The target was a GST N-terminal domain-containing protein from Myxococcia: MALTAAGVAYEDIRLNRDQWLELKPSVPFGALPVLTDGNRRIAQSNAILGYIGRGHGLHPTDSWQAAEHEALMQSVEDLRAKLPDGKGQTPDEKKAAREAFAAGWLNQWAATVSAQIAGLFLAGPALNVADIKLYVIMRSMLTGTFDHIPAAGFDAFPKLVALHAAVDAHPAIHGCFHKA

The starting design was a 70-residue minibinder: EPTYKFLYDPVGDAALLSDEEIAAIRAEYPDNFEEALAEEFGFDYDDDDYDDEAFAYLETYLLLNILANR

Backbone model:
């Protein structure tokens, strides 16, 4: 329905467990999600985002800028991998580890990313796939999803907070998360 | 005739949901869809146990939704 309005059409295919186990040997890297374009399949979230972005004017055409956005997108994966998960720790130990992470690595990450924001979005006035990547992780951090990572810590990085708000205001994004 | 087909699965840690179930979650929880989806898929957002597949799904879904509605 909305897909017929001069937009790019897509089909969201969810597999049950038995379907996945049967398909798994034939997909790249044995993992999902996977994007299919004609007879071709591509895995890995950043590769999927980059592929779609390049095909639709949502990724830089300059090779250096493209590399900078790709590095930033990989740093979001690094953030999630480095976030202390509390396994094998008491609640107080998890809290201390998360507070140290927020004051150290996360603070440096936010400063590094903020320095790369050229305008309202990373590349300036136009939204790219790297902005969506940032939006998703920033939404989790700003809504309190991660215990002991205070949203207020990002007050020092107004460009990053403004980028999140700008992506959040996009009609196709806003409609996913907010009642009118 | 879709340009893209986006495949994902709940492997081990997620509930299996139909298109109707996903649509129902969106309608019931429009302000907290990600958290509601985590509960239906078995993701543990209360324990901060992060599922990379859930983040990858959301990132790609939002991009495709932008393209479908431009």
């Amino acid at each position: 329905m909305a897909l017929t309005a001069a937009g790019v059409a897509y089909e969201d295919i969810r597999l049950n467990r038995d379907q996945w186990l049967e398909l798994k040997p034939s997909v790249p890297f044995g993992a999902l999600p996977v994007l299919t374009d004609g007879n071709r399949r591509i895995a890995q979230s950043n590769a999927i985002l980059g592929y779609i972005g390049r095909g639709h004017g949502l990724h830089p055409t300059d090779s250096w800028q493209a590399a900078e956005h790709e590095a930033l997108m990989q740093s979001v994966e690094d953030l999630r991998a480095k976030l202390p998960d509390g396994k094998g720790q008491t609640p107080d130990e998890k809290k201390a580890a998360r507070e140290a992470f927020a004051a150290g690595w996360l603070n440096q990450w936010a400063a590094t990313v903020s320095a790369q924001i050229a305008g309202l979005f990373l590349a300036g006035p136009a939204l790219n796939v790297a902005d969506i990547k940032l939006y998703v992780i920033m939404r989790s951090m700003l809504t309190g999803t991660f215990d002991h990572i205070p949203a207020a810590g990002f007050d020092a990085f107004p460009k990053l907070v403004a980028l999140h708000a700008a992506v959040d205001a996009h009609p196709a994004i806003h409609g996913c998360f907010h009642k009118a | 005739e879709p340009t893209y087909k986006f495949l994902y699965d709940p492997v081990g840690d997620a509930a299996l949901l139909s298109d109707e179930e996903i649509a129902a979650i969106r309608a019931e929880y429009p302000d907290n869809f990600e958290e509601a989806l985590a509960e239906e898929f078995g993701f543990d957002y209360d324990d901060d146990d992060y599922d990379d597949e859930a983040f990858a799904y959301l990132e790609t879904y939002l991009l495709l939704n932008i393209l479908a509605n431009r």

The binder's first strand paired with the target's strand around Glu11 and Ile13, while its fourth helix lay against a largely hydrophobic surface including target Ile52, Val136 and Phe177. Structures and binding effects were all computed, and none was measured.

## Candidate 1

Glu34→Asp was predicted to stabilize the complex and was carried into the working design. In the binder's third helix, glutamate had made no lasting contact. Aspartate formed salt bridges with target Lys94 and Arg98 and a backbone hydrogen bond to target Asp147, which probably outweighed the latter's nearby negative charge.

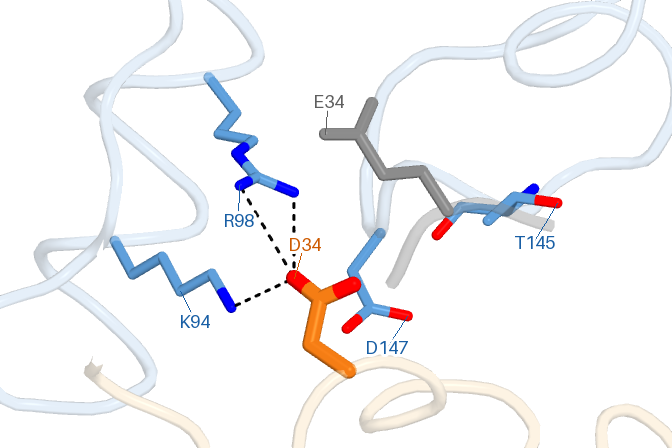
Glu34→Asp near target Lys94, Arg98 and Asp147, with the old side chain gray, the new one orange and target residues blue. Dashes in these pictures mark polar contacts in a single prediction; the text follows the consensus of the predictions, so the two can differ.

## Candidate 2

Leu7→Asn + Leu17→Ser + Asp19→Lys was expected to reduce affinity and was dropped. Strand position 7 kept its backbone pairing but stopped packing against target Ile13. Positions 17 and 19 both lost target Arg139, which a lysine might repel. No single loss could be blamed.

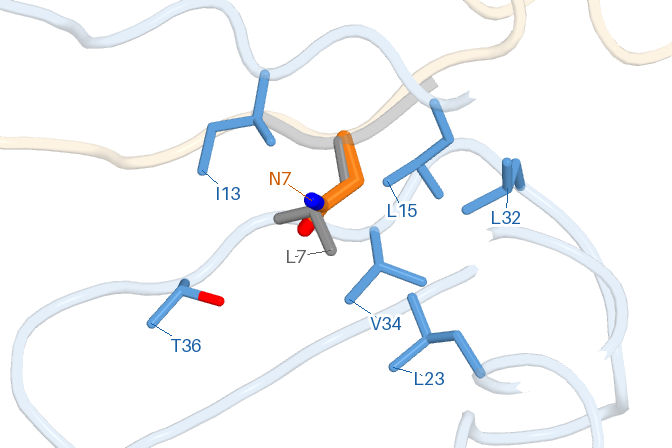
Leu7→Asn near target Ile13 and Val34.

## Candidate 3

Phe33→Val was predicted to diminish binding, so phenylalanine stayed. From the third helix, it had rested against target Thr145 and made a backbone hydrogen bond to target Asp147. Valine kept neither contact, perhaps being too short to anchor the helix.

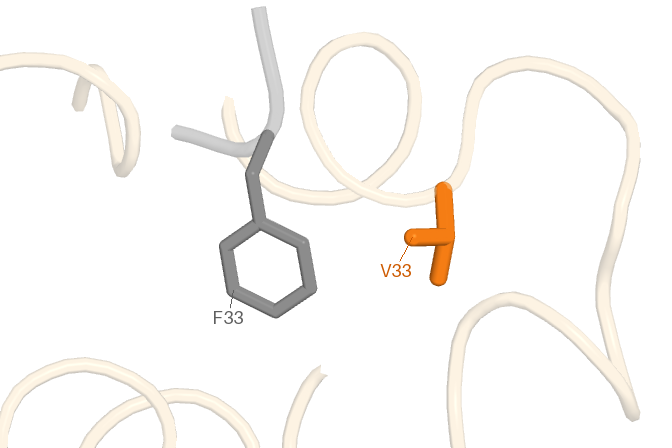
Phe33→Val, with no target residue close enough to draw.

## Candidate 4

Thr60→Val left predicted binding about the same and was not kept. Both similarly shaped side chains packed against target Ile48 from the fourth helix, and valine also touched target Ser45. The hydroxyl appeared dispensable.

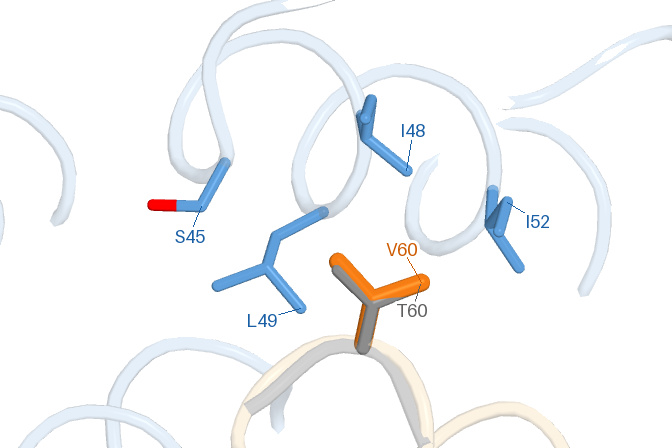
Thr60→Val near target Ser45 and Ile48.

## Candidate 5

Pro10→Glu was expected to help and joined the working design. Proline, in the first helix, had packed against target Asn16, whereas glutamate only grazed target Arg14 and Leu15. Binder Tyr4 gained contact with target Ile52, but the contacts offered no clear explanation.

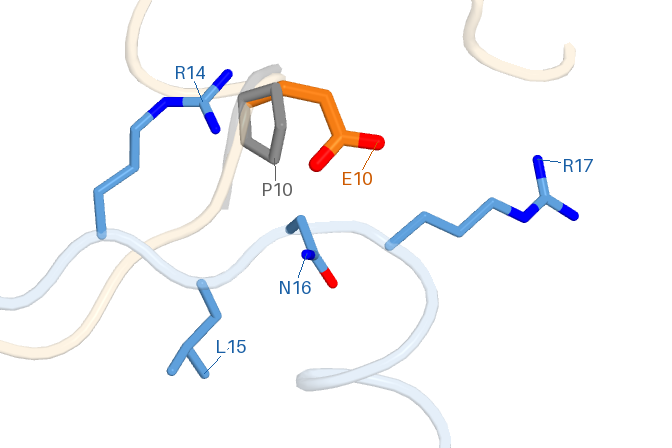
Pro10→Glu near target Arg14, Leu15 and Asn16.

## Candidate 6

Tyr4→Gln was predicted to destabilize the complex and was set aside. This strand tyrosine had packed against target Val8, Leu35, Asp37 and Ile52 and hydrogen-bonded to target His56. Glutamine preserved the backbone pairing and hydrogen-bonded to target Tyr10 and Asp37, but apparently could not replace the ring's hydrophobic packing.

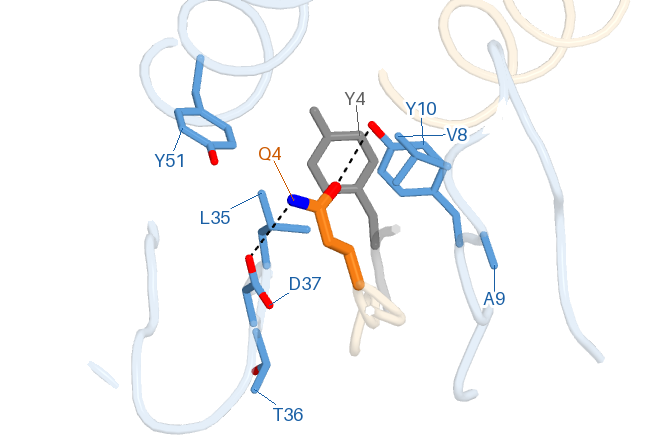
Tyr4→Gln near target Val8, Tyr10, Leu35 and Asp37.

## Candidate 7

With Asp13→Glu, expected affinity hardly changed, and aspartate stayed. Either acid reached from the first helix to form a salt bridge with target Arg14. The longer chain's added packing against that arginine brought no evident benefit.

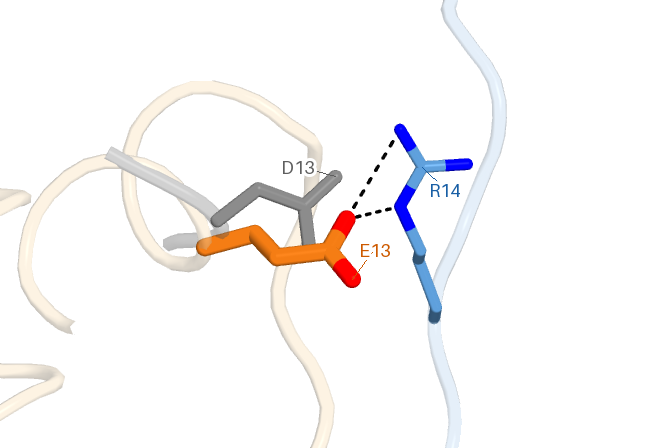
Asp13→Glu beside target Arg14.

## Candidate 8

Phe6→Glu + Leu7→Ile + Asp31→Glu was predicted to diminish binding sharply and was discarded. No reliable placement of the binder emerged. Phe6 had paired with the target strand and packed against target Pro33, Leu7 had paired with target Val34, and loop residue Asp31 had only brushed the target. A charge replacing the ring was a plausible cause, though not isolated.

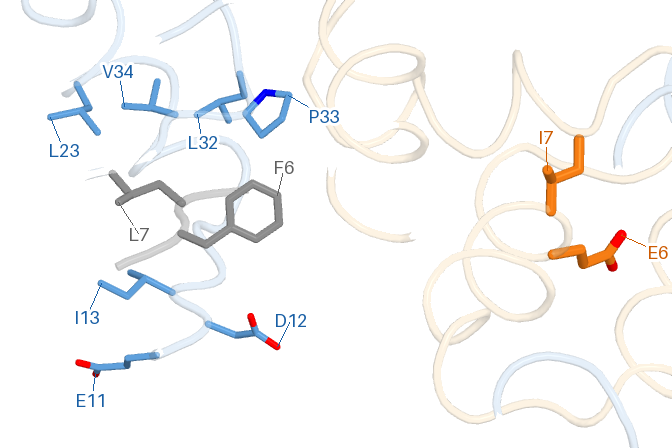
Phe6→Glu + Leu7→Ile, laid onto the earlier pose near target Ile13, Pro33 and Val34.

## Candidate 9

Asp13→His was expected neither to help nor to hurt, and was not adopted. Histidine replaced the salt bridge to target Arg14 with a hydrogen bond and packing. Together with the glutamate result, this suggested that position 13 did not require a negative charge.

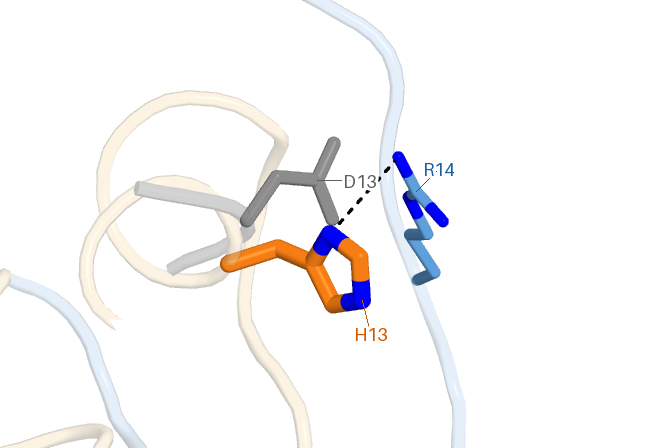
Asp13→His beside target Arg14.

## Candidate 10

Phe6→Asp + Ile22→Met + Leu62→Lys was predicted to destabilize the complex severely and was dropped. The binder's position became too uncertain to assign contacts. Ile22, in the second helix, had touched target Thr145, and Leu62, in the fourth, had nestled against target Tyr135, Ile173 and Phe177. Charges at hydrophobic positions 6 and 62 were likely costly, but their effects could not be separated.

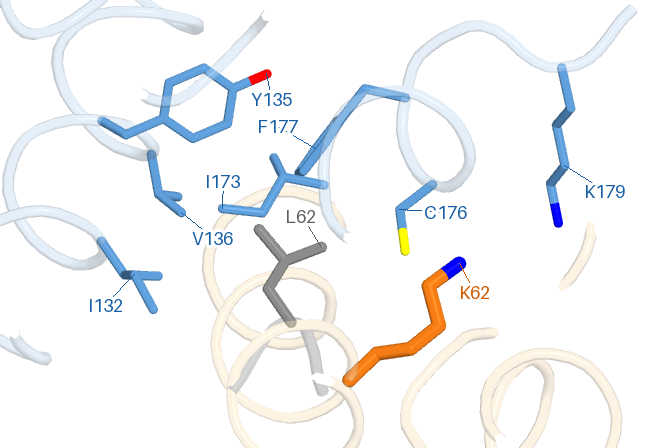
Leu62→Lys near target Tyr135, Ile173 and Phe177.

## Candidate 11

Tyr4→Met + Ser18→His + Ile66→Gln was expected to hurt, leaving the working design unchanged. Met4 paired with target Glu11 and Ile13 instead of Ala9 and Glu11, a shift along the strand, and lacked the bond to target His56. Loop position 18 still touched target Phe177, while Gln66, in the fourth helix, lost target Ile132 and Ile173. Either the shift or the lost packing could have contributed.

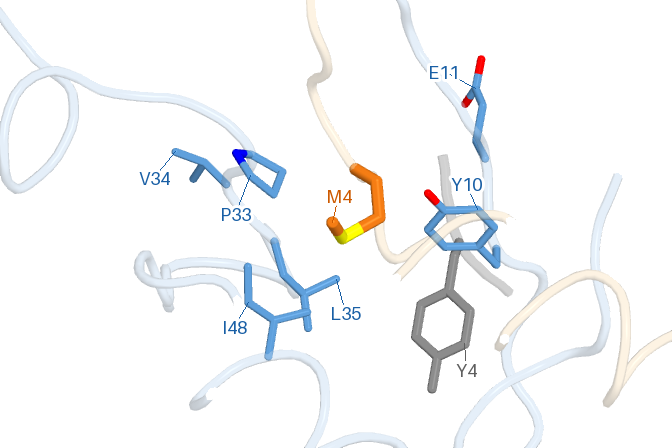
Tyr4→Met near target Tyr10, Pro33, Leu35 and Ile48.

## Candidate 12

Asp46→Pro + Phe55→Leu + Leu58→Asp was expected to reduce affinity greatly and was not kept. Loop position 46 lost its backbone hydrogen bond to target Lys87. In the fourth helix, Leu55 no longer reached target Ile137, Ser140 or Phe146, and Asp58 lost target Phe177 while placing a charge against target Val136. Poorer hydrophobic coverage probably mattered, although the substitutions were not tried singly.

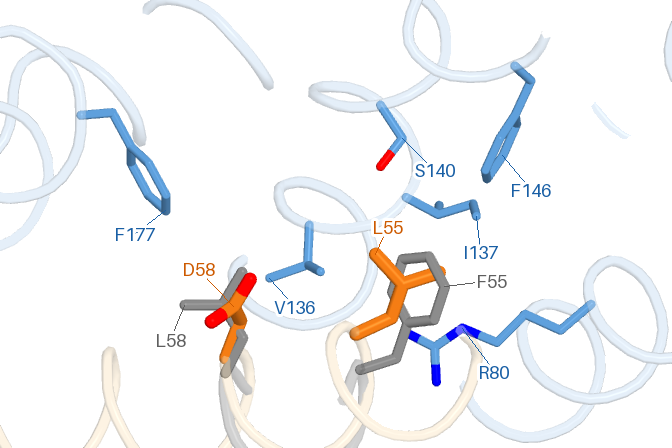
Phe55→Leu + Leu58→Asp near target Val136, Phe146 and Phe177.

## Candidate 13

Ile22→Ala was predicted to diminish binding, and isoleucine remained. Alanine gave up the packing against target Thr145, and binder Leu17 and Ser18 lost their contacts with target Arg139 and Phe177. The larger side chain may have helped seat this whole stretch.

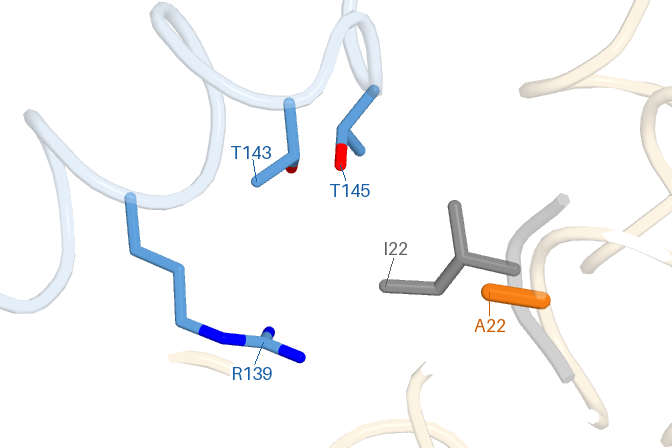
Ile22→Ala near target Arg139 and Thr145.

## Candidate 14

Glu53→Arg made little predicted difference to binding and was passed over. From the fourth helix, glutamate had packed against target Leu32, which arginine only skimmed. Neither formed a salt bridge with the target, perhaps explaining why charge reversal was tolerated.

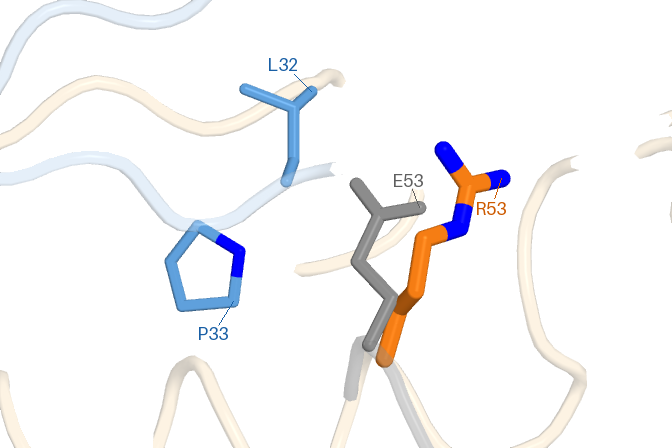
Glu53→Arg near target Leu32 and Pro33.

## Candidate 15

Tyr8→Arg + Asn32→Ser + Asp46→Glu was predicted to boost binding, and all three entered the working design. Arg8 preserved the strand pairing and added a salt bridge to target Asp12, despite lying near target Arg14. In the loops, Ser32 made a backbone hydrogen bond to target Asp147, which asparagine had scarcely touched, and Glu46 retained the bond to target Lys87. The credit could not be divided.

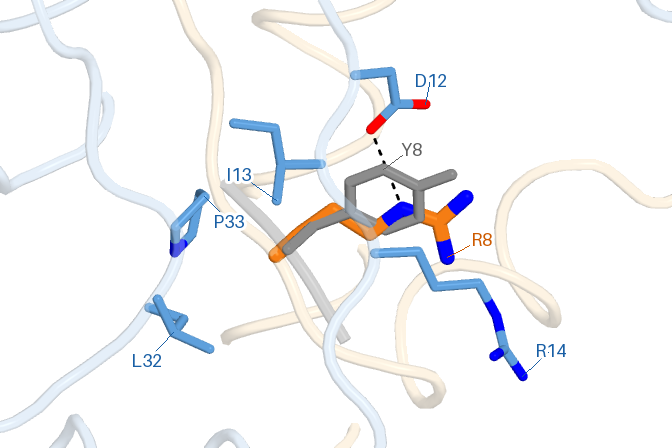
Tyr8→Arg near target Asp12, Ile13 and Arg14.

## Candidate 16

Asp51→Met was expected to enhance affinity and was carried forward. Aspartate, in the fourth helix, had only brushed target Arg80, and methionine made no persistent contact. Salt bridges appeared from binder Glu21 to target Lys179 and from binder Glu59 to target Arg80, while one from binder Arg26 to target Asp147 vanished. Any benefit seemed indirect.

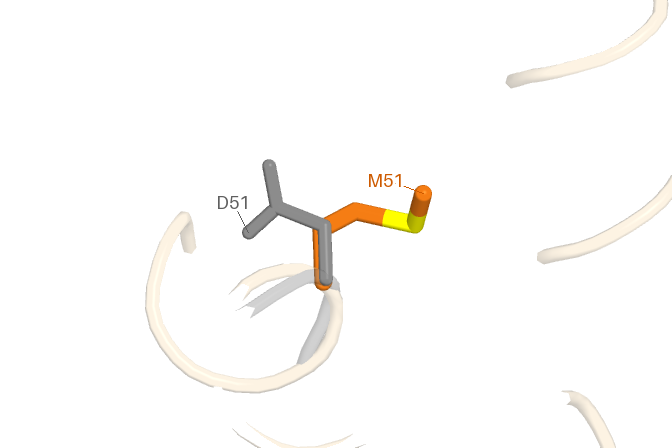
Asp51→Met, with no target residue close enough to draw.

## Candidate 17

Asp19→Glu left the complex's predicted stability essentially unchanged and was not adopted. This second-helix residue kept its backbone bond to target Phe177, lost its salt bridge to target Arg139, and approached target Asp168 and His178. The bridge therefore seemed nonessential.

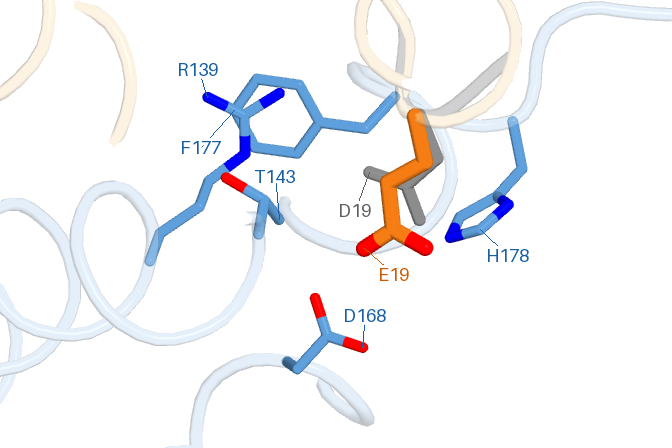
Asp19→Glu near target Arg139, Asp168, Phe177 and His178.

## What the predictions favored

The best design, candidate 16, combined Tyr8→Arg + Pro10→Glu + Asn32→Ser + Glu34→Asp + Asp46→Glu + Asp51→Met and was predicted to bind far better than the start, with a confidently modelled interface: EPTYKFLRDEVGDAALLSDEEIAAIRAEYPDSFDEALAEEFGFDYEDDDYMDEAFAYLETYLLLNILANR

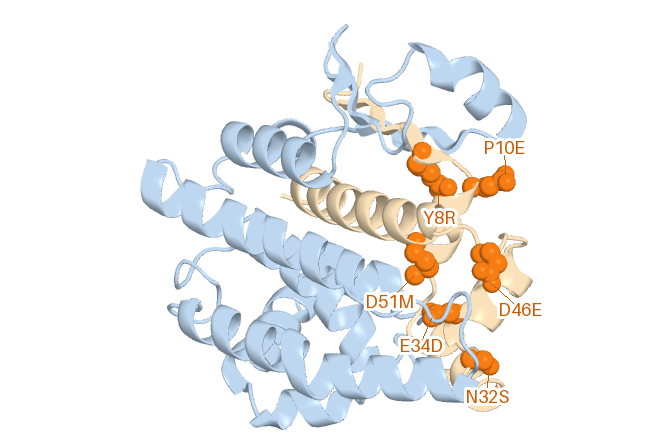
The final complex, with the target pale blue, the binder pale orange and side chains that differ from the start as orange spheres.

The predictions favored a binder strand paired with the target's, carrying tyrosine at position 4 and, on evidence from combined substitutions, phenylalanine at 6. The fourth helix covered the target's hydrophobic surface with Phe55, Leu58, Leu62 and Ile66, likewise varied only in groups, and with Leu63, which was never varied. Bulky Ile22 and Phe33 were preferred against target Thr145.

Around these anchors, the predictions favored aspartate at binder position 34, facing target Lys94 and Arg98, and possibly arginine at 8, facing target Asp12. Glu10 and Met51 were expected to help for unclear reasons, while binder positions 13, 19, 53 and 60 tolerated the alternatives tried singly. The changes to avoid, by these predictions, were shrinking the hydrophobic anchors or replacing them with polar or charged side chains.